# Antibody recognition of a PucR helix-turn-helix domain

The target was a PucR C-terminal helix-turn-helix domain-containing protein from Streptomycetaceae.

Target sequence: MTPVHAEVPPVPAGQPGAEVLLDTLRTWLALHGSWDRTATALAIHRNTVRHRLARVADLLGVDLQDPGVRMELWFALEWLSP

Starting antibody Fv, numbered sequentially along each chain: VH: QVQLVQSGAEVKKPGSSVKVSCKASGGSSIVYILSWVRQAPGQGLEWMGWIIDLFGKANYAQKFQGRVIITADESSNTAYMELNSLKSEDTAVYYCAKYGEDYSYYSSGHRITYLDIWGQGTMVTVSS VL: DIVLTQTPLSLPVSLGDQASISCRSSQSLLHSNGDNSLHWYLQKPGQSPKLLIYKASNRASGVPDRFSGSGSGTDFTLKISRVEAEDLGVYFCSQSDPHKPTTFGAGTKLELK

Here is the predicted structure of the unmutated complex.
């Protein structure tokens, strides 16, 4: 009897989960808040995108549906881009 | 209008460390990019590094890489600068300052920014 | 790193004089959108620096119109048309960009003769 298998996206070895969450956030903001386009760009399921963005919103204490929040986050993330 | 309030003056011995705090209050932004800048007596301004407070992500000037640690505690809206292995040459006023945002080109891939609000400064004296 | 060279380092004036301070950058600060990443600060005695001019020529909020900034690329000038006592202190030029170290000029002390 095989155990119940949950699909868990890989977590990069030796990296904090914060890097994955920030990359998902950056990609989602760049794609104008599209879950489907973000999932395609990151090669992950849209439910994974949704869960990561919900996690981001909770960790940062922000409402990602607020356009002002998105703008501030987008400009702050520029400081991380090469 | 955001205000940056820093911790009080400190006197330190060579070889020790100092941790200066910078509390942001009164602003409406959800994220601040904060810089640490020092000024030795009678000298100019020297940039040490910046932090994105909400993300806890810092970048350091090459001169200070390995000696400075910049952190943020989002729950208290406070950033910290810790400078290790202090020398007499580290005697200075230490400022935190925030970068302002120019949204003129917010859809562009490049923006210009500048330090628009400064803390009051923290004098750190290193003497034997 | 981008080096900013200010001249003069000391500028003795009488009240009511015009004053002019130069800042030269080791690299162009002109961006493709036509803006320059060069800013001016005033540090009055015993105070923190305060923003005076941003993007070469824009006065910060509350800065009197006797202050003007000009220049582009590598050569920039701050002018004070009529110096008042509250203008005395040290003027710094600065450049900043999210992807480069922030740097400052050495400063110009505006002082009474």
């Amino acid at each position: 009897m095989t155990p119940v298998h949950a699909e868990v996206p890989p977590v990069p070895a030796g990296q904090p989960g914060a890097e994955v969450l920030l990359d998902t956030l950056r990609t989602w903001l760049a794609l104008h808040g599209s879950w489907d386009r973000t999932a395609t760009a990151l090669a992950i399921h849209r439910n994974t995108v949704r869960h990561r963005l919900a996690r981001v919103a909770d960790l940062l204490g922000v409402d990602l549906q607020d356009p002002g929040v998105r703008m501030e986050l987008w400009f702050a993330l520029e400081w991380l881009s090469p | 209008q955001v205000q940056l309030v820093q911790s009080g003056a400190e006197v330190k011995k060579p070889g020790s460390s100092v941790k200066v705090s910078c509390k942001a209050s009164g602003g409406s932004s959800i994220v601040y990019i904060l810089s640490w800048v020092r000024q030795a007596p009678g000298q100019g301004l020297e940039w040490m590094g910046w932090i994105i407070d909400l993300f806890g992500k810092a970048n350091y000037a090459q001169k200070f890489q390995g000696r400075v640690i910049i952190t943020a505690d989002e729950s208290s809206n406070t950033a910290y600068m810790e400078l290790n292995s202090l020398k007499s040459e580290d005697t200075a006023v230490y400022y935190c300052a925030k970068y302002g945002e120019d949204y003129s080109y917010y859809s562009s891939g490049h923006r210009i920014t500048y330090l628009d609000i400064w803390g009051q400064g923290t004098m750190v004296t290193v003497s034997s | 790193d981008i080096v900013l060279t200010q001249t003069p380092l000391s500028l003795p004036v009488s009240l009511g004089d015009q004053a002019s301070i130069s800042c030269r950058s080791s690299q162009s600060l002109l961006h493709s959108n036509g803006d320059n990443s060069l800013h001016w600060y005033l540090q009055k005695p015993g105070q923190s620096p305060k923003l005076l001019i941003y993007k070469a020529s824009n006065r910060a909020s509350g800065v009197p119109d006797r202050f003007s900034g000009s220049g582009s690329g590598t050569d920039f000038t701050l002018k004070i048309s009529r110096v008042e006592a509250e203008d005395l202190g040290v003027y710094f030029c600065s450049q900043s960009d999210p992807h480069k170290p922030t740097t400052f000029g050495a400063g110009t002390k505006l002082e009474l003769k």

All structures and binding outcomes described here were computed predictions rather than measurements.

## Trial 1

With heavy I30F+L54N, the predicted hold on the target loosened sharply relative to the starting design, which remained the template (the best design so far). Heavy Ile30 had lain against target Val69, Glu72 and Leu73, and heavy Leu54 against target Leu60. The variant could not be placed reliably. A bulky ring may have crowded the first site, or a polar amide may have suited the second poorly.

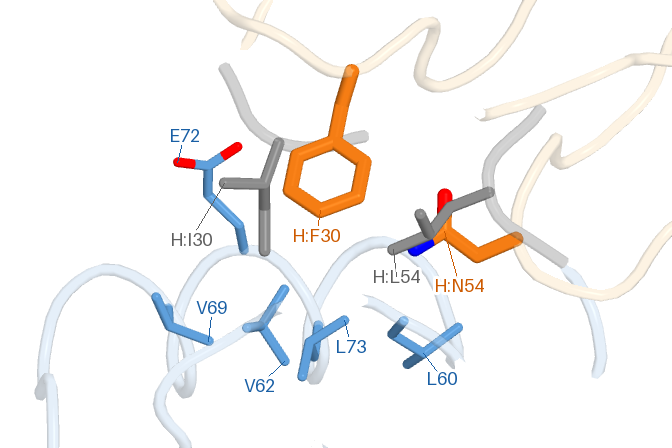
Heavy I30F+L54N on the template's pose near target Leu60, Val69, Glu72 and Leu73, with old side chains gray, new ones orange and target residues blue. Dashes in these pictures mark polar contacts in a single prediction; the text follows the consensus of the predictions, so the two can differ.

## Trial 2

The heavy S108Q+R111P variant was predicted to bind better than the template, and replaced it. Heavy position 108 made no lasting contact in either form. Heavy Pro111 gave up the arginine's backbone hydrogen bond to target Glu78 but packed against both that residue and Phe75. Heavy Tyr106 gained contacts with target Leu29 and His32, while heavy Lys57 lost its salt bridge to target Glu19. Proline may have stiffened the third heavy loop, CDR-H3, in a favorable shape.

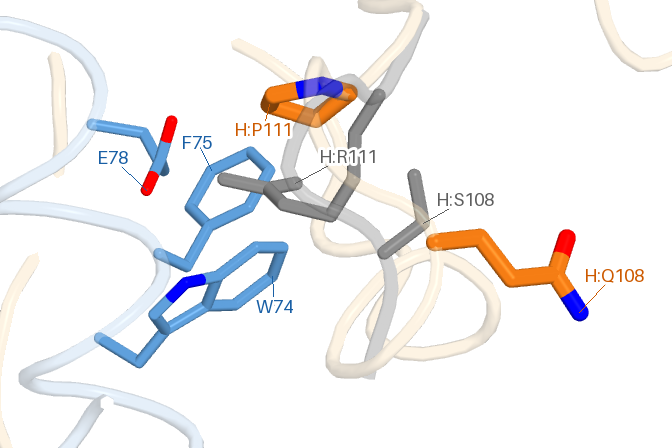
Heavy S108Q+R111P near target Trp74, Phe75 and Glu78, with the old binder laid onto the new pose.

## Trial 3

Modeled next was heavy K57D+Y99I, which appeared to impair binding severely and was discarded. Heavy Lys57 had rested on target Ala6 and Leu80, and heavy Tyr99 on target Trp79. No dependable pose emerged, but either a short acid beside nonpolar residues or the loss of an aromatic partner for tryptophan could have been costly.

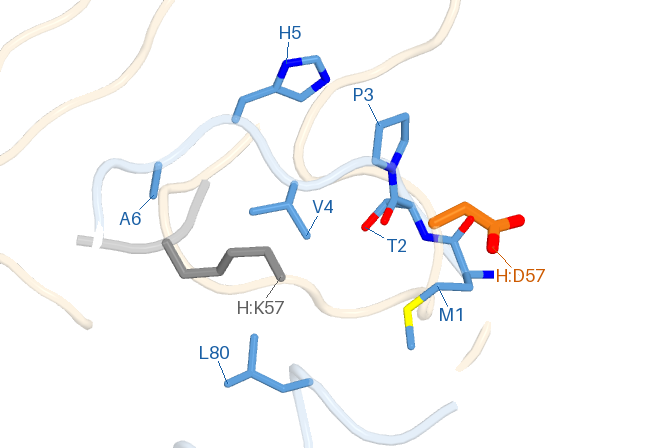
Heavy K57D on the template's pose near target Ala6 and Leu80.

## Trial 4

In the heavy L54V+P111A variant, the predicted interaction was weakened, so the template stood. Heavy Val54 still reached target Leu60. Heavy Ala111, however, merely grazed target Glu78, where proline had packed on both Phe75 and Glu78. Light His99 also lost a hydrogen bond to the backbone of target Ser81. The proline ring probably supplied surface and rigidity that alanine lacked.

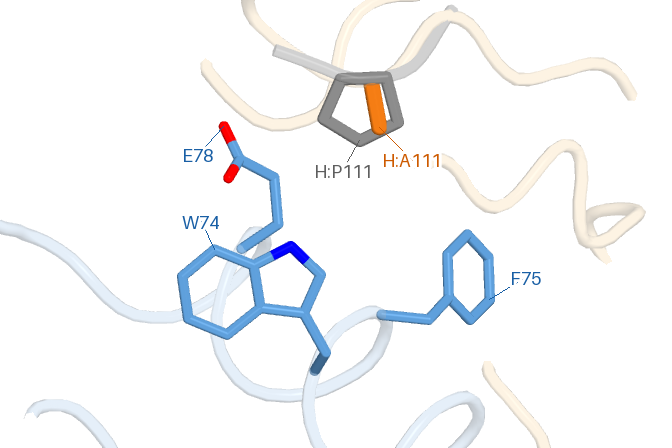
Heavy P111A near target Trp74, Phe75 and Glu78.

## Trial 5

The model suggested that heavy I30V+F55S left affinity far lower than before, and neither replacement was kept. Heavy Phe55 had covered target Leu60, Ala76, Leu77 and Leu80, while heavy Ile30 had reached target Val62, Val69, Glu72 and Leu73. The variant's position was uncertain, but both replacements removed nonpolar bulk, and serine seemed especially ill suited to a leucine-rich patch.

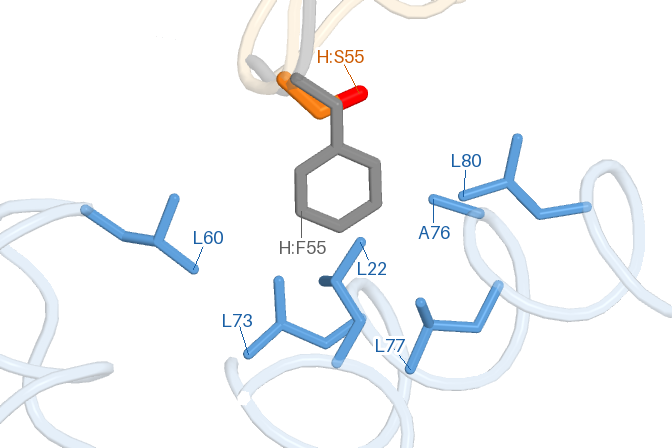
Heavy F55S on the template's pose near target Leu60, Ala76, Leu77 and Leu80.

## Trial 6

With heavy E101F+S107P+H110N, the predicted hold tightened, and this variant became the template. Heavy Glu101 had only brushed target Phe75, whereas phenylalanine packed against Phe75 and Glu72. Heavy Pro107 met target Ala30, and heavy Asn110 lightly touched target Glu78, both from previously unengaged positions. Exchanging an acid for a ring beside an aromatic and an acidic residue made chemical sense, although the three contributions were not separated.

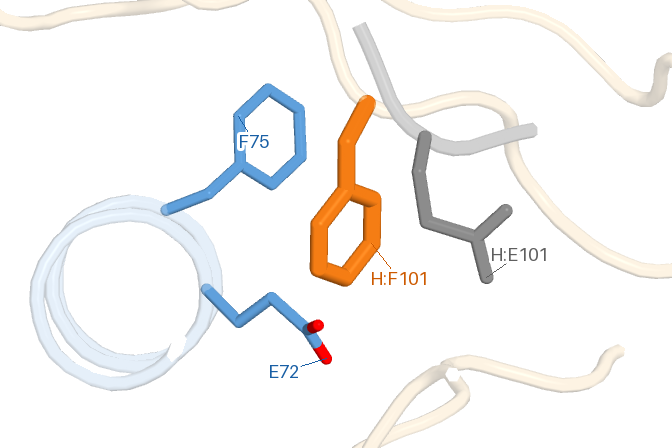
Heavy E101F near target Glu72 and Phe75.

## Trial 7

The heavy I33V+Y106F variant was predicted to be a better binder than the template, and both replacements were carried forward. Heavy Val33 preserved the isoleucine's contacts with target Phe75 and Trp79. Heavy Tyr106 had hydrogen-bonded to target His32 and the Leu29 backbone; phenylalanine left these partners, stayed on target Met71 and Trp74, and added Arg70. Heavy Tyr99 gained target Phe75, and light His99 gained a hydrogen bond to target Glu78. Better overall seating may have outweighed the lost bonds.

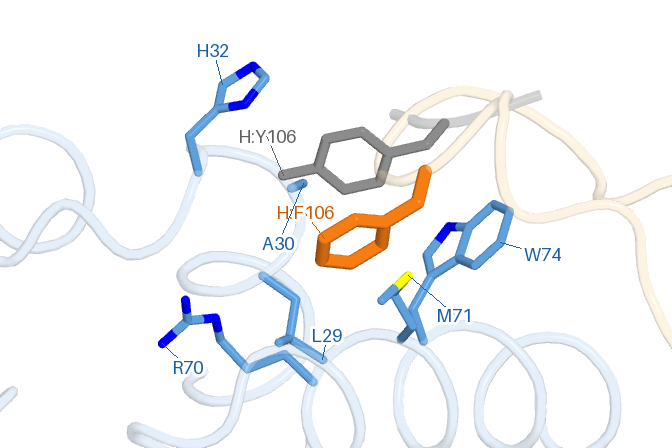
Heavy Y106F near target Leu29, His32, Arg70, Met71 and Trp74.

## Trial 8

The next model, heavy Y99W + light P98R, appeared to impair binding greatly and was set aside. Heavy Trp99 kept target Trp79 but lost Phe75. Light Arg98 retained the proline's packing on target Glu78 and Trp79 and bonded to the Glu78 backbone, but light His99 lost both its hydrogen bonds to that residue. The larger side chains may have disturbed an already close fit.

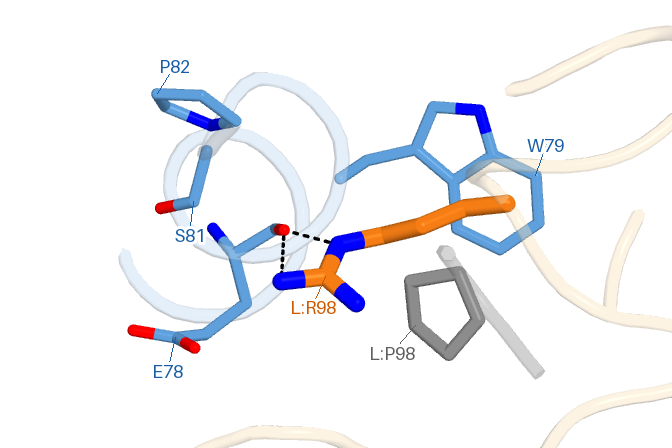
Light P98R near target Glu78, Trp79, Ser81 and Pro82.

## Trial 9

In the heavy L54I+T113P + light H99R variant, the computed interaction was much weakened, and the template was retained. Heavy Ile54 kept target Leu60, and heavy Pro113 kept target Phe75 and Trp79. Light Arg99 traded the histidine's contacts with target Glu78 and Ser81 for a hydrogen bond to the Pro82 backbone. Heavy Ile30 and Val31 also lost packing, suggesting a shift across the interface.

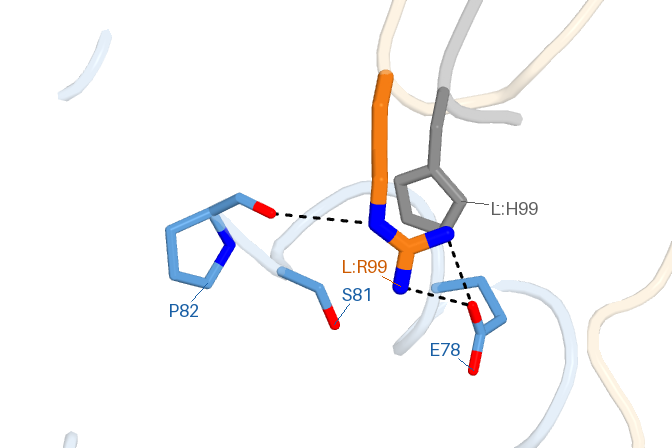
Light H99R near target Glu78, Ser81 and Pro82.

## Trial 10

The model suggested that heavy T113P + light H99R left affinity far below that of the template, which stayed in place. The previous loss therefore had not required heavy L54I. Heavy Pro113 again kept its position's contacts, while light Arg99 formed a salt bridge with target Glu78. Charge pairing perhaps could not replace the histidine's hydrogen bonds and packing, or proline strained the loop.

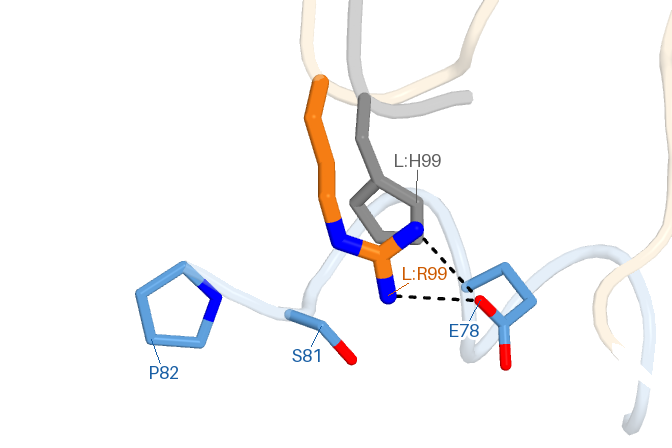
Light H99R beside target Glu78, Ser81 and Pro82.

## Trial 11

With heavy S28K+L54F, the predicted hold loosened, and the pair was dropped. Heavy position 28 remained unengaged. Heavy Phe54 added target Ala6 to the Leu60 contact, but heavy Ile30 lost target Val62 and Leu73, and heavy Val31 lost target Ala76. The ring may have gained its contact by displacing these neighbors.

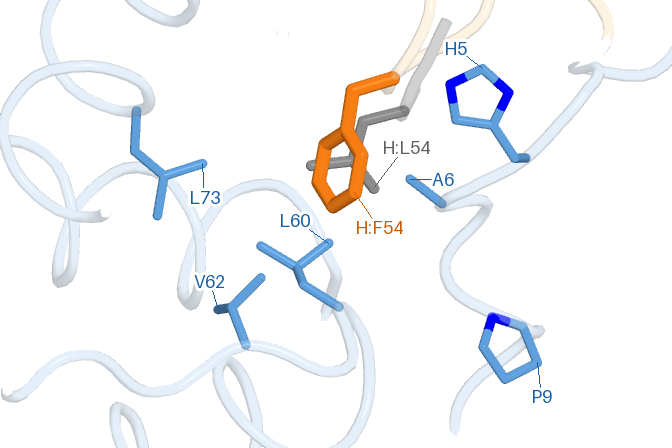
Heavy L54F near target Ala6, Leu60, Val62 and Leu73.

## Trial 12

The heavy L54I+T113Y + light H99D variant was predicted to bind far worse than the template and was not adopted. Heavy Ile54 still met target Leu60. Heavy Tyr113 added packing on target Glu78 and a hydrogen bond to the Phe75 backbone, but heavy Tyr99 lost Phe75. Light Asp99 abandoned target Glu78 and only skimmed Pro82. Repulsion between the two acids and crowding by tyrosine were both plausible causes.

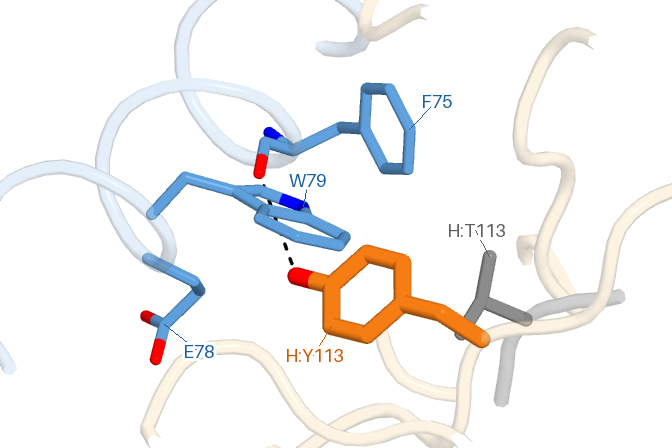
Heavy T113Y near target Phe75, Glu78 and Trp79.

## Trial 13

When heavy V33L+T113M was modeled, it appeared to impair binding severely, leaving the template unchanged. Both original side chains were compact and beta-branched, and both lay against target Phe75 and Trp79. Longer ones may have overfilled this shared space, though no trustworthy pose was available to show it.

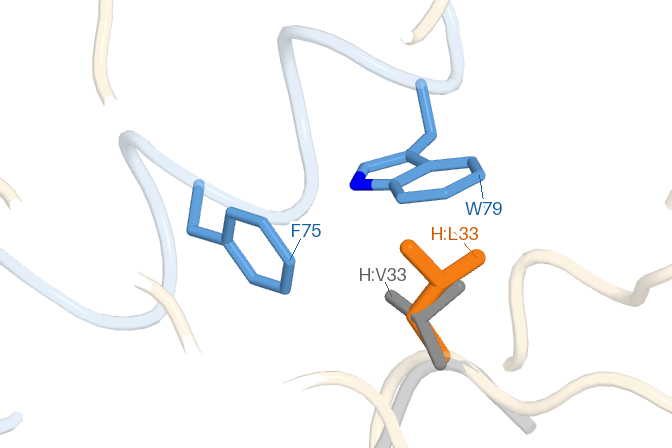
Heavy V33L on the template's pose near target Phe75 and Trp79.

## Trial 14

In the heavy I30N+L54I + light D97S variant, the predicted interaction was greatly weakened, and nothing was carried forward. Light Asp97 had scarcely touched target Trp79, and heavy Leu54 had met only target Leu60. The pose was unresolved, but suspicion fell on heavy Asn30, a polar residue facing target Val62, Val69 and Leu73.

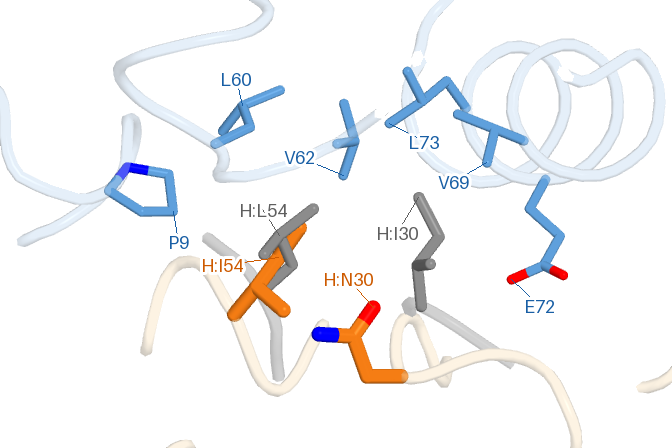
Heavy I30N+L54I on the template's pose near target Leu60, Val62, Val69 and Leu73.

## Trial 15

The model suggested that heavy Y99M+F101L+D102M left affinity far lower than before, so the template was kept. Heavy Tyr99 and Phe101 had together covered target Met71, Trp74, Phe75 and Trp79, while heavy Asp102 had only grazed target Trp74. The variant found no convincing placement. Flexible aliphatic chains may have been poor substitutes for flat rings on this aromatic surface.

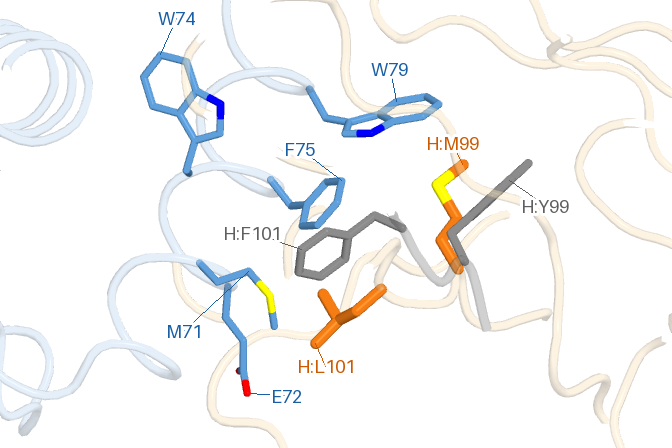
Heavy Y99M+F101L near target Met71, Trp74, Phe75 and Trp79.

## Trial 16

With heavy Y105L+F106S, the predicted hold loosened greatly, and the variant was rejected. Heavy Tyr105 had packed on target Trp74, and heavy Phe106 on target Arg70, Met71 and Trp74. Neither new residue maintained contact, and heavy Phe101 also lost target Trp74. The rings had probably anchored this part of the loop together.

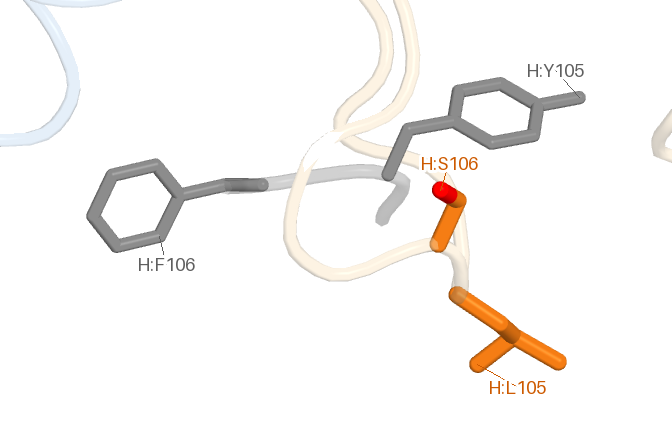
Heavy Y105L+F106S, with the old binder laid onto the new pose and no target residue close enough to be drawn.

## What the predictions favored

The best design came from trial 7 and carried heavy I33V+E101F+Y106F+S107P+S108Q+H110N+R111P. It was predicted to bind far better than the starting design, with a confidently modeled interface.

Final sequence: VH: QVQLVQSGAEVKKPGSSVKVSCKASGGSSIVYVLSWVRQAPGQGLEWMGWIIDLFGKANYAQKFQGRVIITADESSNTAYMELNSLKSEDTAVYYCAKYGFDYSYFPQGNPITYLDIWGQGTMVTVSS VL: DIVLTQTPLSLPVSLGDQASISCRSSQSLLHSNGDNSLHWYLQKPGQSPKLLIYKASNRASGVPDRFSGSGSGTDFTLKISRVEAEDLGVYFCSQSDPHKPTTFGAGTKLELK

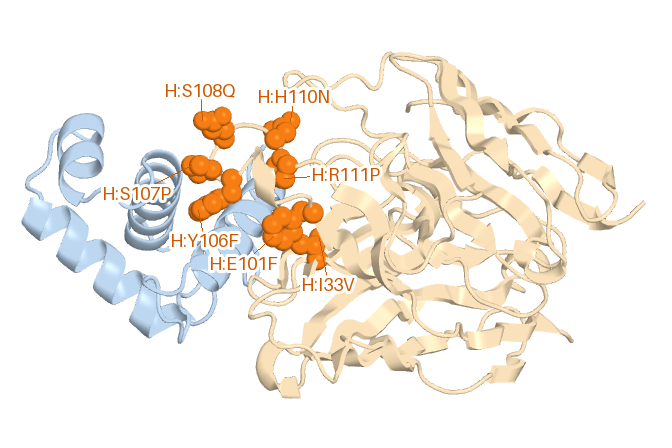
The final complex, with the target pale blue, the binder pale orange and side chains differing from the start as orange spheres.

The predictions favored nonpolar coverage of the target helix from Val69 to Leu80. Aromatic heavy Tyr99, Phe101, Tyr105 and Phe106 covered target Met71, Trp74, Phe75 and Trp79, with compact heavy Val33 and Thr113 beside the last two. Heavy Pro107 and Pro111 added packing and perhaps rigidity. Heavy Ile30 fitted against target Val62, Val69 and Leu73, heavy Leu54 against target Leu60, and heavy Trp50, Ile52 and Phe55 around target Trp79 and Leu80. Light Pro98 packed on target Glu78, and light His99 hydrogen-bonded to it.

Replacements were always tested in groups, so individual preferences remained inferences. The models nevertheless argued against removing the interface rings, altering heavy Ile30 or Leu54, enlarging heavy Tyr99 or Thr113, and placing either charge at light position 99. A new hydrogen bond or salt bridge was no guarantee of better predicted binding.